The starting design was an antibody Fv modelled against a DUF6883 domain-containing protein from Methylobacterium radiodurans.

Target sequence: MTEALIGHLIGERSAVRTDVVHGRRRLIAEGPLATPDGREPRVRTVWQYTAAGTGRRLVTAVSLTR

Starting design: VH: QVQLQESGPGLVKPSETLSLTCTVSGGSVSSDIYSWGWIRQPPGKGLEWIGSIDNIGNTLYNPSLKSRVTISVDTSKNQFSLKMNSMTAADTAVYYCARMHHFEIDIEGIVTVFVFDYWGQGTLVTVSS VL: QSALTQPPSVSGAPGQRVAISCTGSSANIGAGNSVHWYQQLPRTAPKLLIYGGSIRRSGVPDRFSGSQSGTSASLVITGLQPEDEADYFCQSFDTSLNAAVFGTGTKVTVL

Predicted starting complex, target first:
């Protein structure tokens, strides 16, 4: 799961956008997520910037109907 | 395709300040996705991370260098820069700029990802009288 | 500053398998932080080869594989080719230093 999320975010196959919700900047990535069966369903992940630094923390991951 | 190019002087006198600039093309330093970093490599030696900056100016520095390093971003020129004070012969190295990802995943404990996906070609900085 | 430990060199004949170890501590690899591998051809910049422990960068041949467990990571090259002759560096994040840490580097020689 962790490895698949890393590939989803930085593997350059996801569309990425940003917004602001409740005063917090978010990064939203939508694209394929690697799975053991090789299906790669389309998933939305949402990330927020951490208070401690330049990093981002995963908030949610949801399957998209495709 | 993003490309990064270091520029600055190749020779610095002891005790003086190094100033380097990285020009980004094929991408934007103002992107919310990435951070931007500096790494150095003494000739024939290994790699040392110097520091990084995100698109809004938050910085992170190697603790061993923090007292003499400043990294900044200029979004109007699509550049980010390194200043390093009090240079000595031990600071002679090839200096690289790089694009990077920095994020955390907390499913079964916090996993930090901190990785450099595109590098400039590097510039040699020699510290000599 | 801290470094991840790698063997200084490994060698193999064409077609053989070589493995490069990367040993860290509880503050970096042992904290679960991802390990990445860079290939540096002579007189060139490092290039990201494997990230997230085991994910190959686009365009990297499947004869390169990575893994991590405990406080250590490994890069394996099977079917060794002459163009694989390079320096290889592992890298992770050290939570106690709040810093990126690189391995000491391994020269791969193809015999």
């Amino acid at each position: 799961m962790t490895e698949a999320l890393i590939g989803h975010l930085i593997g350059e196959r996801s569309a990425v956008r940003t917004d602001v919700v409740h005063g917090r900047r978010r990064l939203i990535a939508e694209g394929p997520l690697a799975t053991p069966d090789g299906r790669e369903p389309r998933v939305r992940t949402v990330w927020q910037y951490t208070a401690a630094g330049t990093g981002r923390r995963l908030v949610t991951a949801v399957s998209l109907t495709r | 395709q993003v490309q990064l190019q270091e520029s600055g002087p190749g020779l610095v006198k002891p005790s003086e300040t190094l100033s380097l600039t990285c020009t980004v093309s094929g991408g934007s330093v103002s992107s919310d996705i990435y951070s931007w970093g500096w790494i150095r490599q003494p000739p024939g030696k290994g790699l040392e991370w110097i520091g990084s900056i995100d698109n809004i100016g938050n910085t992170l520095y190697n603790p061993s260098l923090k007292s003499r390093v400043t990294i900044s971003v200029d979004t109007s020129k699509n550049q980010f820069s390194l200043k390093m004070n009090s240079m000595t012969a031990a600071d002679t190295a090839v200096y690289y700029c790089a694009r990077m990802h920095h994020f955390e995943i907390d499913i079964e404990g916090i996993v930090t990802v901190f990785v450099f996906d595109y590098w400039g070609q590097g510039t040699l900085v020699t510290v000599s009288s | 500053q801290s470094a991840l430990t790698q063997p200084p060199s490994v060698s193999g004949a064409p077609g053989q398998r070589v493995a490069i170890s990367c040993t860290g501590s509880s503050a970096n690899i042992g904290a679960g932080n991802s390990v990445h591998w860079y290939q540096q051809l002579p007189r060139t910049a490092p290039k990201l080869l494997i990230y997230g422990g085991s994910i190959r960068r686009s365009g990297v041949p499947d004869r390169f594989s990575g893994s991590q467990s405990g406080t250590s990571a490994s890069l394996v090259i099977t079917g060794l080719q002459p163009e694989d002759e390079a320096d290889y560096f592992c890298q992770s994040f050290d939570t106690s230093l709040n810093a990126a840490v690189f391995g000491t580097g391994t020269k791969v020689t193809v015999l």

All structures and changes in binding described here were predicted by computation, and none was measured. Numbering runs sequentially along each chain. Antibody residues are marked VH or VL, and all others belong to the target.

CDR-H3 lay across the target's N-terminal helix and a nearby strand. VH F103 and VH I105 covered a largely hydrophobic patch formed by T2, L5, I6, L9, I10 and W47, while the backbones of VH H102 and VH E104 hydrogen-bonded to the strand at R56 and L58. CDR-H1 and CDR-H2 faced a more polar surface around T18, R25 and T54. VL met the helix at E3, I6 and I10.

The first step was VH D32Y, in CDR-H1, and predicted affinity stayed about level. The aspartate had formed a salt bridge with target R25 and a hydrogen bond to T18. Tyrosine packed against both instead, keeping the backbone hydrogen bond to R56 but losing the one to Y49. The new packing may have offset the lost polar contacts, and the starting design was retained.

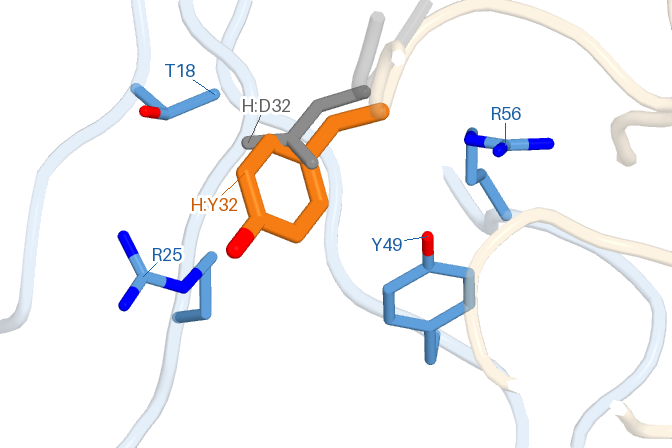
VH D32Y beside target T18, R25, Y49 and R56, with the old side chain gray, the new one orange and target residues blue. These views use one predicted model apiece and draw its polar contacts as dashes; some don't hold up in repeat predictions, and the text doesn't count them.

VH H101E in CDR-H3 and VL I55Y in CDR-L2 together made little difference to predicted affinity. The glutamate lay against target I10, as histidine had, and added a hydrogen bond to the backbone of G11. The tyrosine exchanged isoleucine's contact with I6 for G7 and R13, and hydrogen-bonded to the backbone of E3. However, the antibody shifted, and VH I33 lost L27 and R56, perhaps cancelling those gains. Neither mutation was kept.

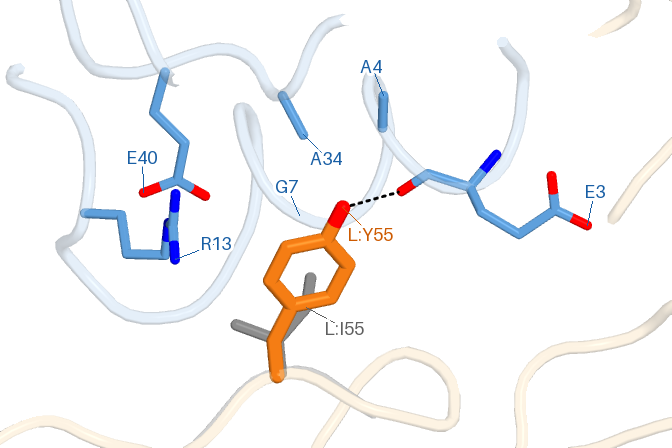
VL I55Y near target E3, G7 and R13, with the old binder laid onto the new pose.

With VH Y34F, in CDR-H1, predicted affinity was essentially unchanged. Both rings only grazed target R56, so the hydroxyl seemed to contribute little. Tyrosine stayed.

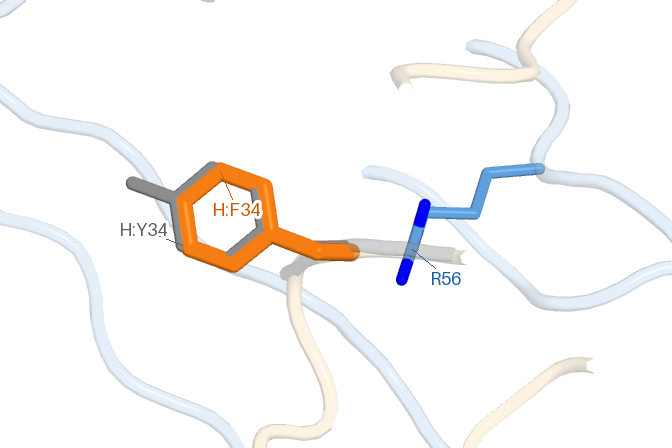
VH Y34F next to target R56.

The next step paired VH T59S in CDR-H2 with VH V113R in CDR-H3, and predicted affinity held steady. Threonine had been at the fringe of target T54 and valine had rested on I6, but neither replacement made a lasting contact. The pose moved, bringing VH I105 against I6 and L9, which may have made up for the valine. The pair was set aside.

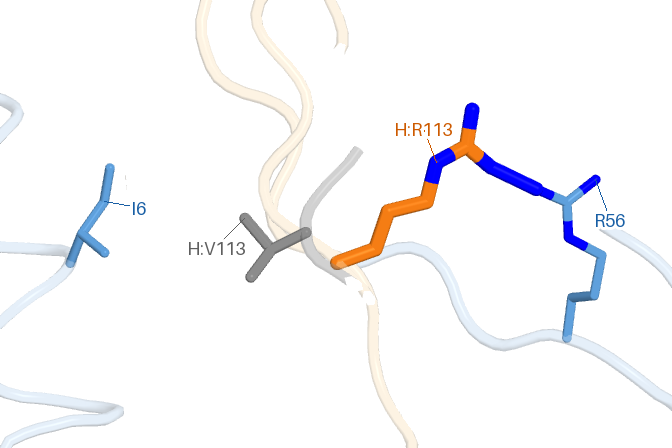
VH V113R with target I6 and R56.

When VH D32N was combined with the framework mutation VL Y51R, predicted affinity fell sharply. The variant could not be placed reliably on the target, so its contacts were unknown. Asparagine removed the charge that had paired with target R25, and arginine put a charge where tyrosine had covered I6 and I10. Since uncharged tyrosine had been tolerated at VH 32, the arginine was the likelier cause, though it was not tested alone. Both were discarded.

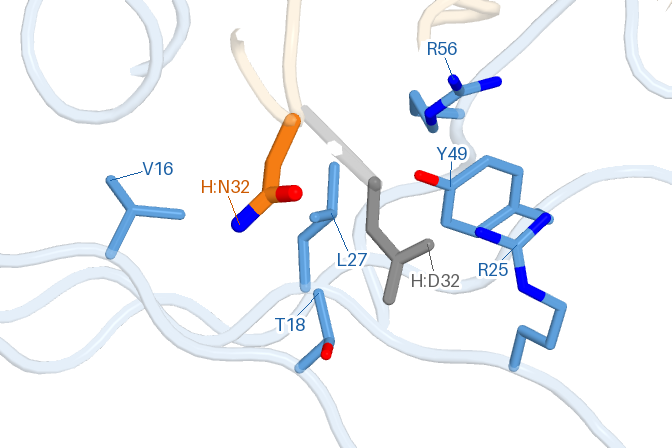
VH D32N among target T18, R25, Y49 and R56.

Two prolines, VH E104P and VL Y51P, left predicted affinity roughly where it was. Proline has neither a charge nor a backbone NH, and VH 104 lost its salt bridge to target R57 and its backbone bond to L58, keeping the bond to R56 and packing on G55. VL P51 only brushed I10. In a shifted pose, VH I105 reached I6 and VH I107 reached T2, possibly compensating. The starting design remained the best design so far.

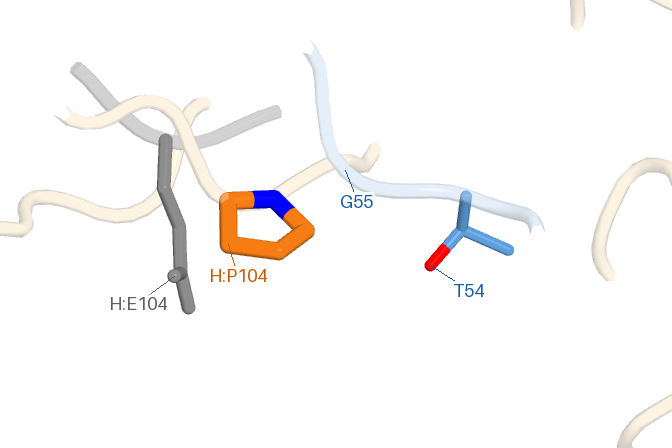
VH E104P by target T54 and G55, with the old binder laid onto the new pose.

Predicted affinity rose with VH I33E in CDR-H1 and VH D117E in CDR-H3. Like the isoleucine, VH E33 packed on target V16 and bonded to R56 through its backbone, but it no longer touched L27. VH E117 still held a negative charge near target E12, and the salt bridge from VH R99 to E12 was lost. These contacts did not explain the gain, although an extra acid might suit a surface bearing R25 and R56. Neither mutation could be credited separately, and both were carried forward.

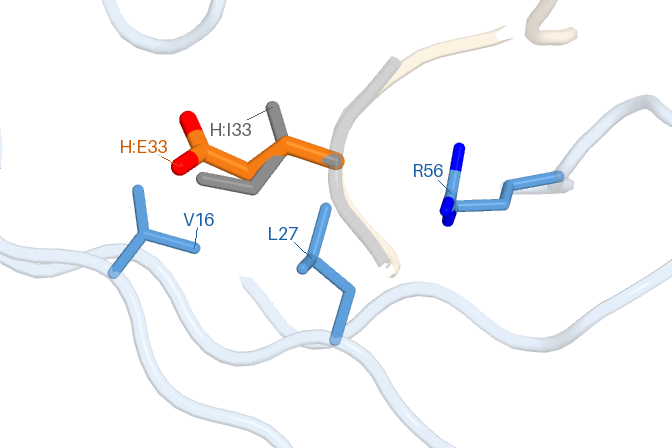
VH I33E with target V16, L27 and R56.

VH S35N, in CDR-H1, raised predicted affinity. Serine had made no persistent contact, whereas the longer asparagine hydrogen-bonded to the backbone of target T54 and to R56. An amide can both donate and accept hydrogen bonds, which probably suited this polar spot where a loop enters the strand. VH E33 also came into contact with L27. This variant became the best design so far.

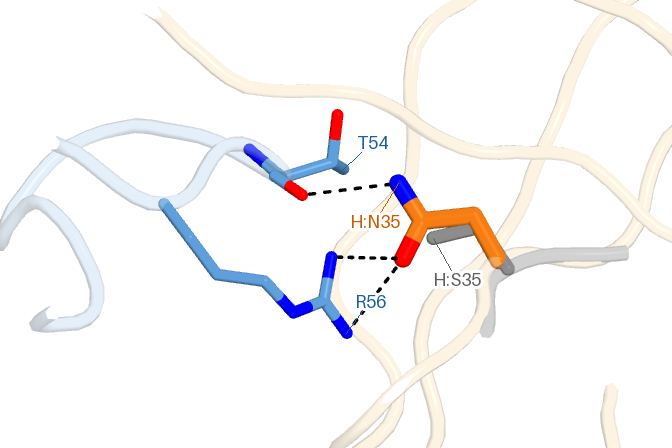
VH S35N beside target T54 and R56.

Introducing VH D54E in CDR-H2 along with VL Y51L produced no clear change in predicted affinity. The aspartate had only skirted target Y49, G53 and T54, while glutamate packed on Y49 and T54 and formed a salt bridge with R25. Leucine covered I6 and I10 as tyrosine had, but VH F103 lost I6. The added salt bridge thus came with no net benefit, and the pair was not adopted.

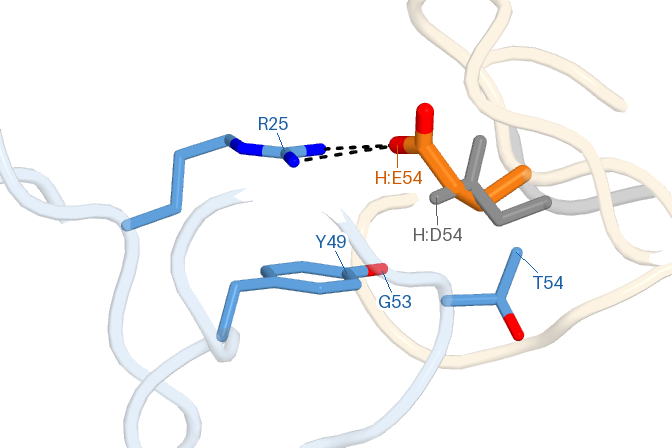
VH D54E near target R25, Y49, G53 and T54.

After VH F103L, in CDR-H3, predicted affinity rose. Leucine kept phenylalanine's packing on target L9, I10, W47 and R56 but gave up I6. Nearby, VH I105 gained contact with both I6 and L58. The smaller, more flexible side chain may have let the loop settle more closely onto the hydrophobic patch. It was carried forward into the best design so far.

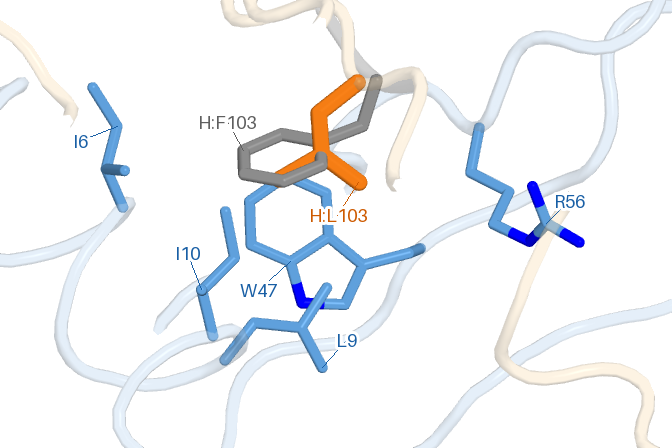
VH F103L among target I6, L9, I10, W47 and R56.

VH I56T, in CDR-H2, hardly moved predicted affinity. Isoleucine had lain against target R25, which the shorter threonine scarcely reached. A salt bridge to R25 that VH D54 made in the best design so far also disappeared, while VH N55 gained a hydrogen bond to Y49. This edge of the interface seemed able to trade contacts cheaply. Isoleucine was retained.

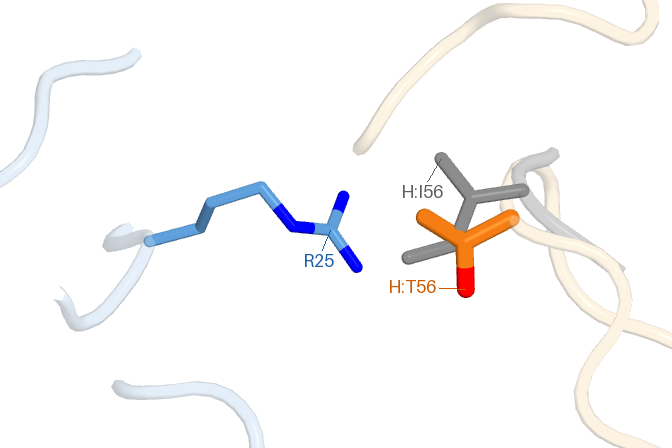
VH I56T next to target R25.

VH H101P brought a large fall in predicted affinity. Histidine had packed on target I10, and the proline variant yielded no trustworthy arrangement of the complex. Glutamate had been tolerated here in an earlier pair, so the histidine ring itself was probably dispensable. More plausibly, proline's restricted backbone distorted CDR-H3 just before the stretch that pairs with the target strand. The mutation was dropped.

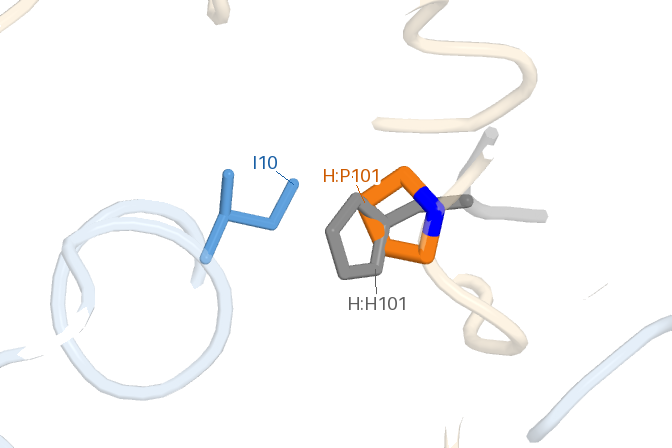
VH H101P and target I10, with the variant laid onto the earlier design's pose.

With VH N35L and VL Y51A together, predicted affinity fell. Leucine packed on target T54 but could not reproduce asparagine's hydrogen bonds to T54 and R56. Alanine lost tyrosine's packing on the helix, barely reaching I6, and VH I105 withdrew from I6 and L58. The earlier gain from asparagine, and the tolerance of proline and leucine at VL 51, pointed toward the lost hydrogen bonds, but the two effects were not separated. Neither mutation was kept.

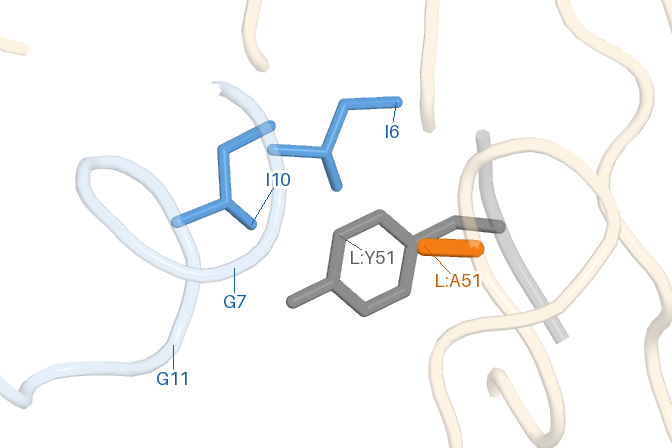
VL Y51A facing target I6, G7, I10 and G11.

Predicted affinity was about the same after VH E117Y. Tyrosine removed the like-charge pairing with target E12 and packed on I10 and E12. Elsewhere, VH D54 lost its salt bridge to R25 and VH I105 lost L5. Either those losses balanced the gain or the repulsion had been mild, and glutamate stayed.

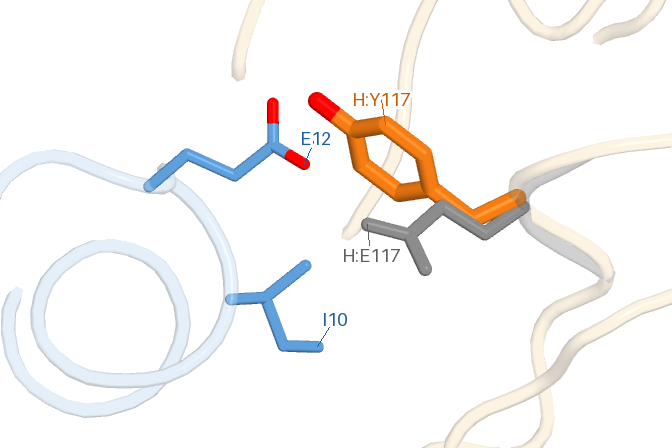
VH E117Y beside target I10 and E12.

VH Y34F was tried again, now in the best design so far, and left predicted affinity much as before. The residue by then hydrogen-bonded to target R56 through its backbone, which phenylalanine did equally well without a hydroxyl. The mutation was not taken up.

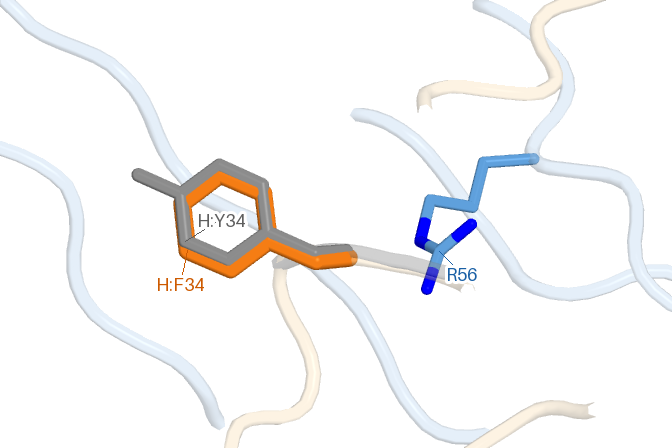
VH Y34F alongside target R56.

On making VL G52W, in CDR-L2, predicted affinity fell steeply. Glycine had made only glancing contact with target E3 and I6, and tryptophan packed on both, as well as T2. Yet VL I55 lost I6, VH V111 lost T2 and VH I105 lost L5. The bulky indole probably wedged against the helix and displaced side chains that already fitted there. Glycine was kept.

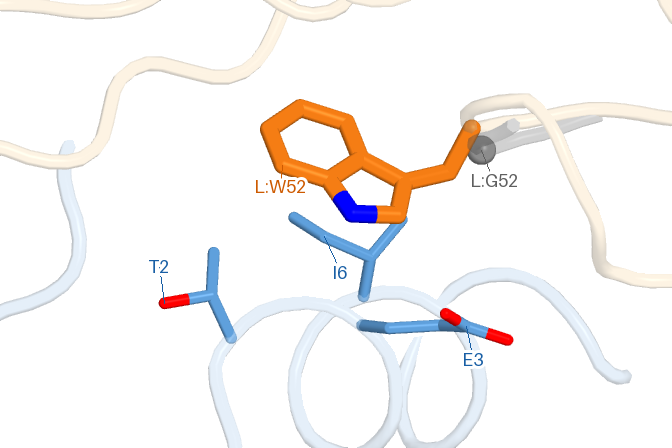
VL G52W with target T2, E3 and I6.

The combination of VH I56F and VH I105N lowered predicted affinity. Phenylalanine kept the packing on target R25 and added Y49, although VH D54 and VH N55 lost their polar contacts with R25. Asparagine exchanged isoleucine's packing on T2, L5, I6, W47 and L58 for a hydrogen bond to T2. Uncovering this hydrophobic patch seemed the likelier cost, though neither mutation was tested alone. The pair was discarded.

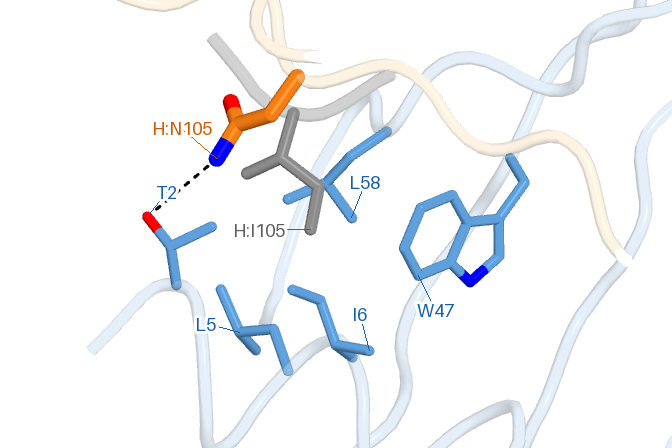
VH I105N among target T2, L5, I6, W47 and L58.

VH Y34W had no appreciable effect on predicted affinity. The larger ring left the backbone hydrogen bond to target R56 intact and added no contact. As with phenylalanine, the choice of aromatic side chain appeared to matter little, and tyrosine remained.

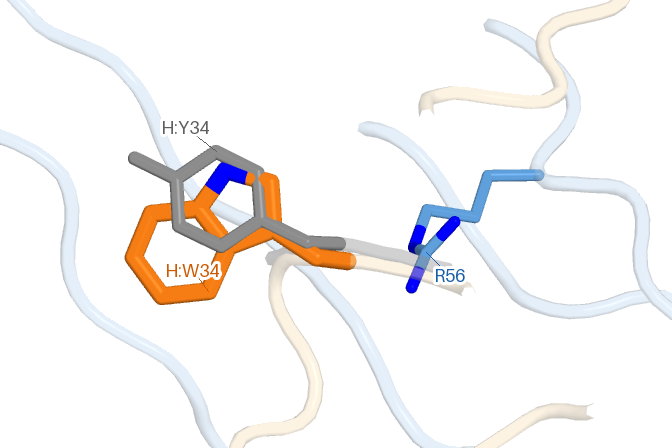
VH Y34W near target R56.

The best design overall carried VH I33E, S35N, F103L and D117E, with VL unchanged. Its predicted affinity was far above that of the starting design, and its interface, in which VH R99 again paired with target E12, was modelled with confidence.

Final design: VH: QVQLQESGPGLVKPSETLSLTCTVSGGSVSSDEYNWGWIRQPPGKGLEWIGSIDNIGNTLYNPSLKSRVTISVDTSKNQFSLKMNSMTAADTAVYYCARMHHLEIDIEGIVTVFVFEYWGQGTLVTVSS VL: QSALTQPPSVSGAPGQRVAISCTGSSANIGAGNSVHWYQQLPRTAPKLLIYGGSIRRSGVPDRFSGSQSGTSASLVITGLQPEDEADYFCQSFDTSLNAAVFGTGTKVTVL

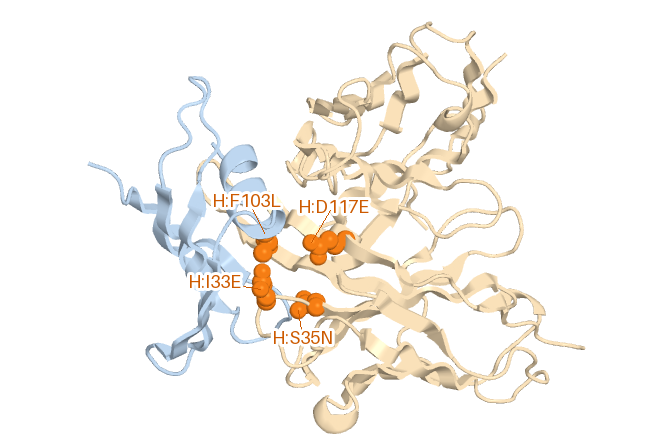
The whole final complex, with the target pale blue, the binder pale orange and side chains that differ from the start as orange spheres.

Against this target, the predictions favored a CDR-H3 that paired with the strand at R56 and L58 through the backbones of VH H102 and VH E104, while laying aliphatic side chains on the helix and W47. Leucine was preferred to phenylalanine at VH 103, and isoleucine at VH 105 covered the adjoining patch. At VH 35 they favored an amide able to hydrogen-bond to target T54 and R56. Glutamates at VH 33 and VH 117 were supported only as a pair. Acidic residues at VH 32, VH 54 and VH 104 complemented target R25 and R57, but no single salt bridge appeared essential, and VH 34 accepted each aromatic side chain tried.

The predictions argued most clearly against proline at VH 101 and a bulky residue at VL 52, where glycine left room for the helix. On the less certain evidence of paired mutations, they also disfavored a positive charge at VL 51, a polar residue at VH 105 and a nonpolar one at VH 35.